Scientist: The target is bacteriohemerythrin from Psychromonas: MKPFNSAVKVDLVPWDEEYNIGIALIDEQHKKLMAVVNELINAVNEDLKNEVILSCFDKLYDYTIYHFKSEEQYFFSLDKADTELHKLQHKHFIEQLDNVKQSLKTDDVSNELLWYLTDWLLIHIQHDDKKFLNKYPKNSV
The starting minibinder is: QPLTFREKFAVRLLRTSARIAKEVGDYETYDELLEAYEEFLAKGDSDEALNRMEDLYEAIILKRARLQ

A model of the two together, with the target as the first chain:
Amino acid sequence: MKPFNSAVKVDLVPWDEEYNIGIALIDEQHKKLMAVVNELINAVNEDLKNEVILSCFDKLYDYTIYHFKSEEQYFFSLDKADTELHKLQHKHFIEQLDNVKQSLKTDDVSNELLWYLTDWLLIHIQHDDKKFLNKYPKNSV
Amino acid sequence: QPLTFREKFAVRLLRTSARIAKEVGDYETYDELLEAYEEFLAKGDSDEALNRMEDLYEAIILKRARLQ
């Protein structure tokens, strides 16, 4: 399988039950976050006006900040020190979004950027968030 | 054939690690992760290979964190 071809449009990422980490509020926010990423992907794939694409990116940026605060608050109730370490991943991603926001003043959204956003979020959900929660088992029901 | 859920996850680890490798200049860890990915494919969705990929991903993000 070839990893990237910049000439090929980026596929939308439908939500999968396997992405759920088991906390209803956070799972709902992860679903919304991926929906916002898909809006950006669709706007780029459909060659919509630049102001629409920038609006989709700003929506993603704002919702990411909102979601990270909610997640950090919940994780903080589980363990303060582990949450501070987890926040470093969030801080780094926000810094990358800040850099993208600056570059979008002059550059178009690339397929590599869309894959980066999708990949980062899904890895963060499937690996980083799950690894955090596995330290604090919750009785299933 | 379409990629399985686990194959998609492995591809995402590769793409993300490539970007981090460029950012921090650690192409050796990325090359090891690529080798683990090739093993994952060759062995037909090996837990051992995927776990190694996750460990290498963690190593490269820790290197990034230490450079900040």

Colleague: All the structures and binding outcomes here are computer predictions, not measurements.

Scientist: Could Arg15Tyr, in the binder's first helix, weaken the interaction with the target?

Colleague: Yes, it is predicted to weaken it greatly. Arg15 lies against the target's Phe4 and Trp115 and forms a salt bridge with its Asp119. Tyrosine cannot supply that positive charge, which may be the problem, but the variant has no reliable placement from which to read new contacts.

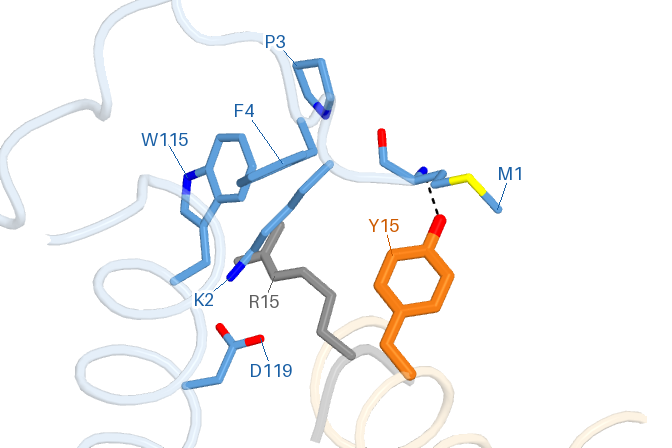
Arg15Tyr, with the old side chain in gray, the new one in orange, and target residues including Phe4, Trp115 and Asp119 in blue. Each close-up shows one of several predicted models, with close polar atoms joined by dashes; only those that persist from model to model count as bonds in the text.

Scientist: Is Arg12Tyr, in the same helix, an improvement over the parent sequence?

Colleague: No, it is a large predicted step backward. Arg12 rests on the target's Asp119, Leu122 and Ile123, while the tyrosine variant cannot be placed with confidence. Arginine's flexible carbon chain and charged tip probably suit this partly greasy, partly acidic patch better than a rigid ring.

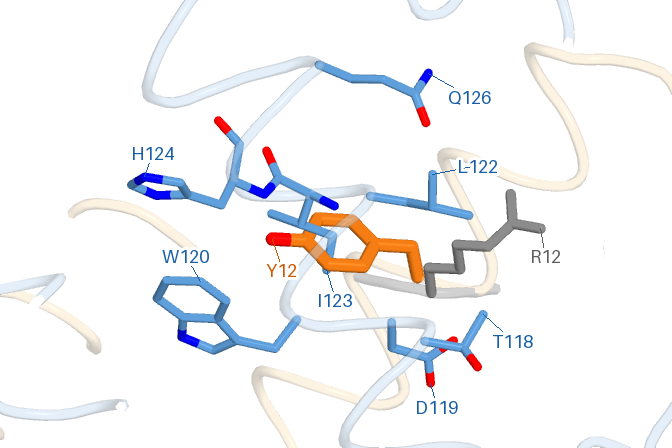
Arg12Tyr laid onto the earlier design's pose, near target Asp119, Leu122 and Ile123.

Scientist: Would Arg15Phe make the binder worse or better?

Colleague: Much worse, in the prediction. As with tyrosine, no dependable bound arrangement emerges. Both rings remove the charge that pairs with target Asp119, and the target's neighbouring aromatic residues apparently cannot compensate.

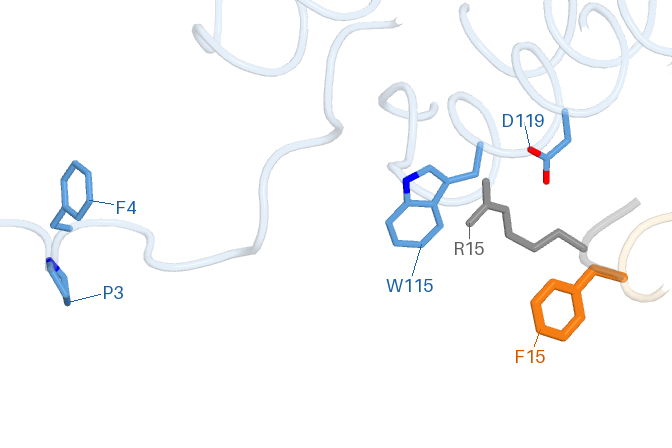
Arg15Phe beside target Phe4, Trp115 and Asp119.

Scientist: Will the target be bound less tightly after Thr16Trp, in the first helix?

Colleague: No, it is expected to be held about as tightly, so threonine stays. Thr16 touches target Ile123, and tryptophan also reaches the target's Tyr116, Asp119 and Trp120. Binder Arg19 gains a salt bridge to target Asp119 too, but the broader contact brings no clear benefit.

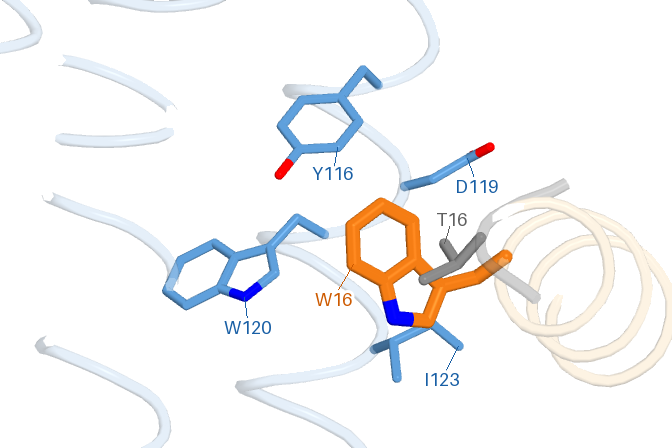
Thr16Trp among target Tyr116, Asp119, Trp120 and Ile123.

Scientist: Is Phe5Asn, near the start of that helix, a favourable change?

Colleague: Yes, it is predicted to be favourable, and it enters the parent sequence. Phenylalanine sits against the target's Asp16, Glu18, Tyr19 and Gln126, whereas asparagine hydrogen-bonds to Asp16 and Glu18. A small hydrogen-bond donor plausibly suits these acids better than a hydrophobic ring. Binder Tyr57 also gains a hydrogen bond to target Asp128.

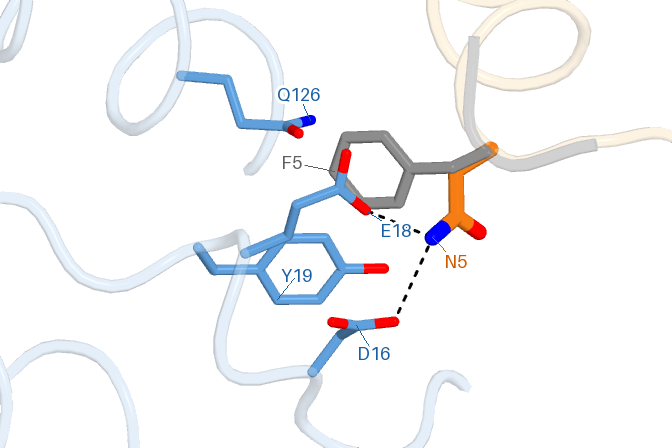
Phe5Asn with target Asp16, Glu18, Tyr19 and Gln126.

Scientist: Could Phe9Tyr, a turn further along, weaken the interaction?

Colleague: Unlikely; predicted binding strengthens, and the substitution is kept. Either ring contacts the target's Ile123 and Gln126. Elsewhere, binder Tyr57 settles against target Asp128, while binder Arg12 loses a salt bridge it makes to target Asp119 in the parent sequence. The added hydroxyl has no evident partner, so the contacts leave the gain unexplained.

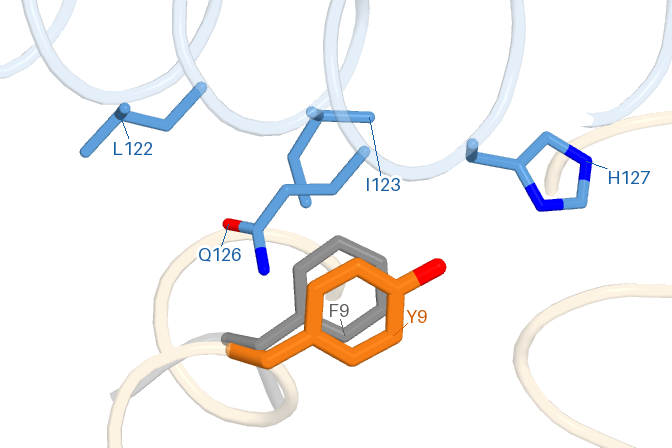
Phe9Tyr near target Ile123, Gln126 and His127.

Scientist: Does Glu58Thr, in the third helix, improve on the parent sequence?

Colleague: No, computed binding falls sharply. Glu58 touches the target's His127 and Lys131, with a hydrogen bond to the first and a salt bridge to the second. Threonine keeps only the hydrogen bond, suggesting that the negative charge, the packing or both matter.

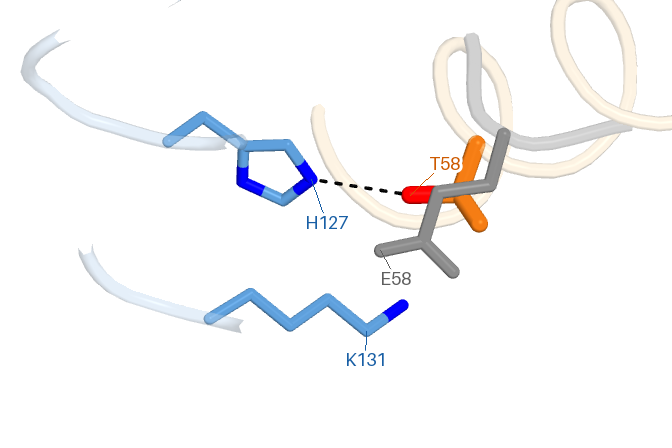
Glu58Thr beside target His127 and Lys131.

Scientist: Would Glu54Gly, a turn earlier, make binding worse or better?

Colleague: Far worse, as modelled. Glu54 leans on target His127 and hydrogen-bonds to it, while glycine scarcely reaches it. Glycine's flexibility may also loosen the helix.

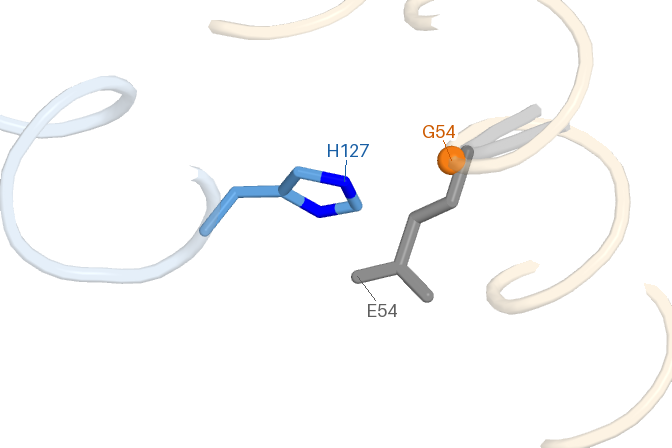
Glu54Gly next to target His127.

Scientist: With Phe5Asn/Phe9Tyr in place, will the target be bound less tightly after Arg15Tyr?

Colleague: Yes, much less tightly, the prediction says. In this round the tyrosine can be placed, and it only grazes target Asp119, where arginine packs and forms a salt bridge. That supports the idea that the charge pairing matters.

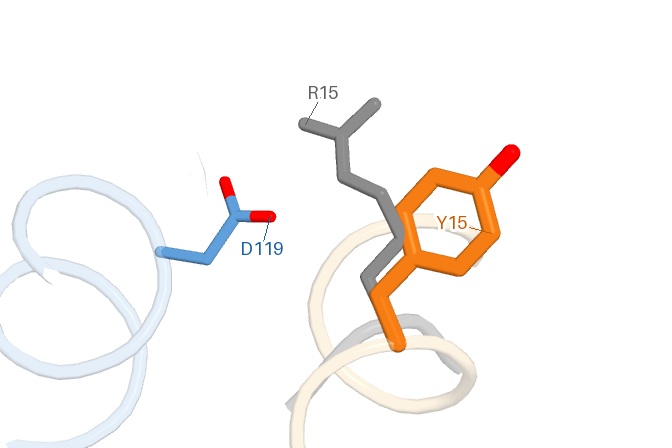
Arg15Tyr next to target Asp119.

Scientist: Is Leu13Val, in the first helix, favourable?

Colleague: No, it is predicted to be strongly unfavourable. Both side chains touch target Ile123, but other contacts shift: binder Arg15 trades packing on target Asp119 for Trp115, and binder Glu23 loses a hydrogen bond to target His92. Valine is shorter and branches closer to the backbone, so it may seat the helix differently.

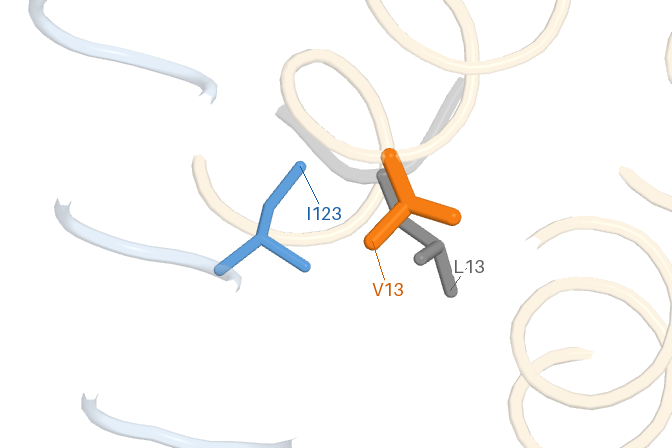
Leu13Val beside target Ile123.

Scientist: Could Ala65Lys, late in the third helix, weaken the interaction?

Colleague: Yes, a large weakening is expected. Alanine just brushes target Leu88, and lysine just brushes target Leu85. The hydrogen bond from binder Glu23 to target His92 disappears again, though such faint local contacts do not explain the size of the loss.

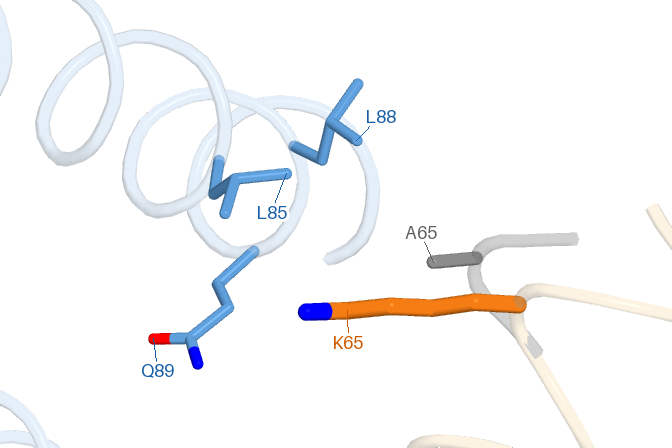
Ala65Lys near target Leu85, Leu88 and Gln89.

Scientist: Is Arg19Asn, in the first helix, an improvement?

Colleague: No, predicted binding is on par, and arginine stays. Arg19 lies against target Tyr116, which the shorter asparagine hardly reaches. That contact seems to contribute little in this parent sequence.

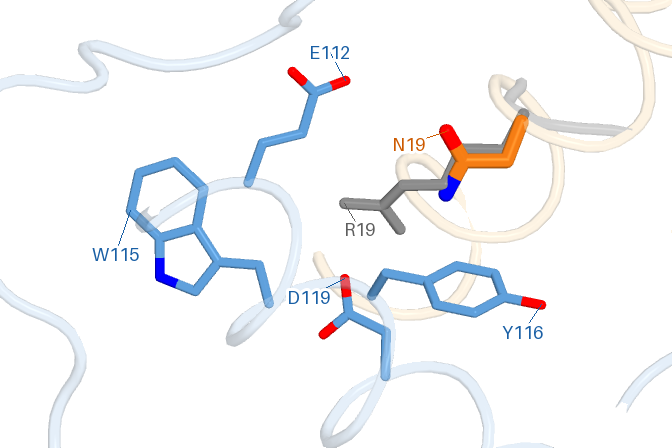
Arg19Asn near target Trp115, Tyr116 and Asp119.

Scientist: Hypothetically, would Glu54Pro make the binder worse or better?

Colleague: Much worse, by the prediction. Like glycine, proline gives up the hydrogen bond and nearly all contact with target His127. Both also tend to disrupt helices, so lost contact and a disturbed backbone cannot be told apart as causes.

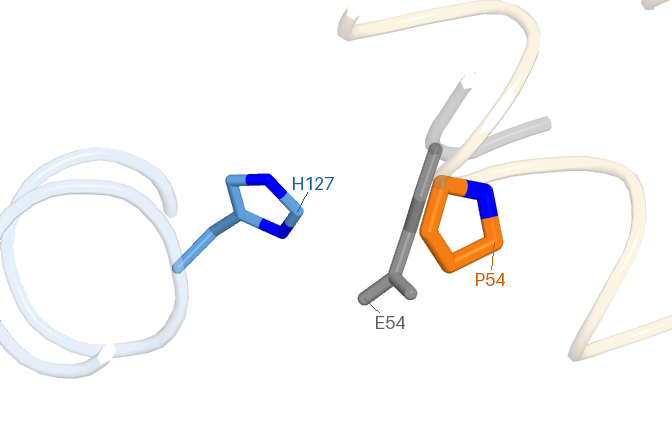
Glu54Pro next to target His127.

Scientist: Will the target be held less tightly after Glu58Asp?

Colleague: No, more tightly as modelled, and the substitution is carried forward. Aspartate preserves the packing, the hydrogen bond to target His127 and the salt bridge to target Lys131, despite sitting near the like-charged target Asp128. Binder Arg12 regains its salt bridge to target Asp119, and binder Gln68 hydrogen-bonds to the backbone of target Leu88. Set beside threonine, this suggests that a shorter side chain helps provided it remains acidic.

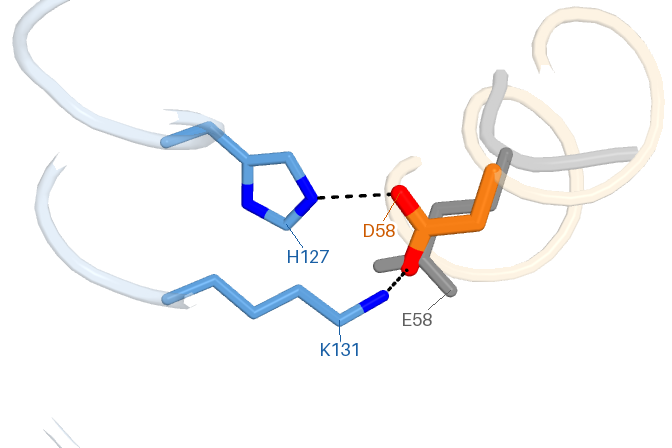
Glu58Asp beside target His127 and Lys131.

Scientist: Is Thr16Leu a favourable change?

Colleague: Yes, the prediction favours it, and it joins the parent sequence. By now threonine only skims the target's Asp119, Trp120 and Ile123. Leucine nestles against the target's Tyr116, Trp120 and Ile123, probably covering that hydrophobic patch better. Binder Arg19 also gains a hydrogen bond to target Gln96.

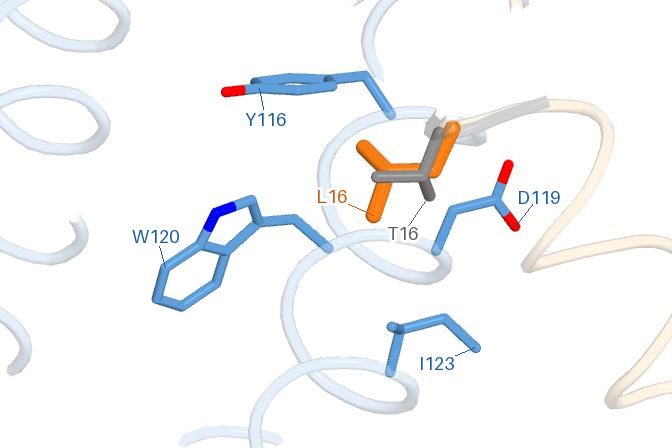
Thr16Leu among target Tyr116, Asp119, Trp120 and Ile123.

Scientist: Could Asn51Lys, in the third helix, weaken the interaction?

Colleague: Unlikely; computed binding stays similar, and asparagine is retained. Neither residue makes lasting contact with the target. Binder Leu16 picks up contact with target Asp119 and binder Arg19 loses its bond to target Gln96, with little apparent net effect.

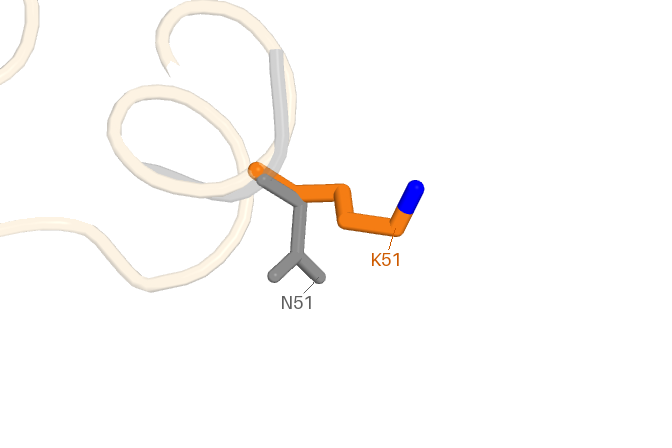
Asn51Lys, with no target residue close enough to be drawn.

Scientist: Is Leu16Trp an improvement over the parent sequence?

Colleague: No, it is a major predicted setback. Tryptophan meets the same target residues as leucine, but binder Arg15 loses its packing on the target's Trp115 and Asp119. Binder Arg19 also swaps its bond to target Gln96 for a salt bridge to Asp119. The bulky ring may cover the patch at its neighbours' expense, which would fit its matching threonine earlier yet trailing leucine here.

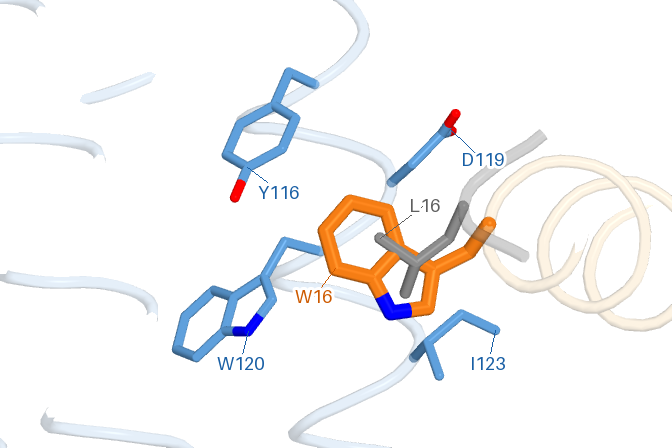
Leu16Trp among target Tyr116, Asp119, Trp120 and Ile123.

Scientist: Which design comes out best overall?

Colleague: Phe5Asn/Phe9Tyr/Thr16Leu/Glu58Asp, which has a confidently modelled interface and far better predicted binding than the start. Its sequence is: QPLTNREKYAVRLLRLSARIAKEVGDYETYDELLEAYEEFLAKGDSDEALNRMEDLYDAIILKRARLQ

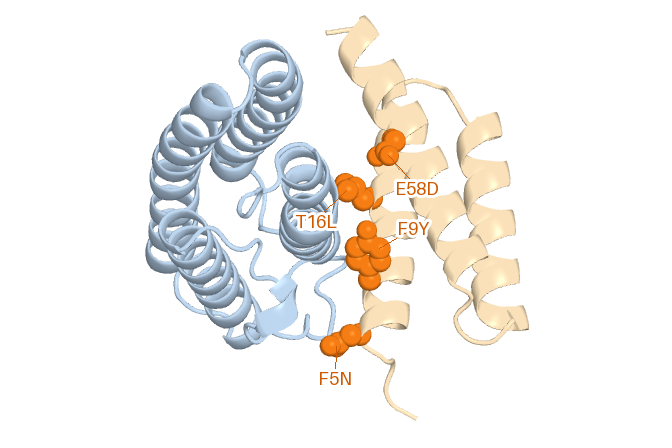
The final complex, with the target in pale blue, the binder in pale orange and the side chains that differ from the start as orange spheres.

Scientist: What does this target want from a binder?

Colleague: The predictions favour a first helix that surrounds target Ile123 with Tyr9, Arg12, Leu13 and Leu16. Leucine is preferred to valine at 13, and to threonine or tryptophan at 16. Nearby acids call for polar partners: binder Asn5 for target Asp16, and binder Arg15 for target Asp119.

On the third helix, they favour Glu54 against target His127 and a short acid, Asp58, spanning the target's His127 and Lys131. Binder Tyr57 hydrogen-bonds to target Asp128, and binder Glu23 and Arg64 to target His92, though no round tests those positions. Binder positions 19 and 51 tolerate the substitutions tried. The predictions argue against tyrosine at 12, tyrosine or phenylalanine at 15, helix breakers at 54, losing the acid at 58 and lysine at 65.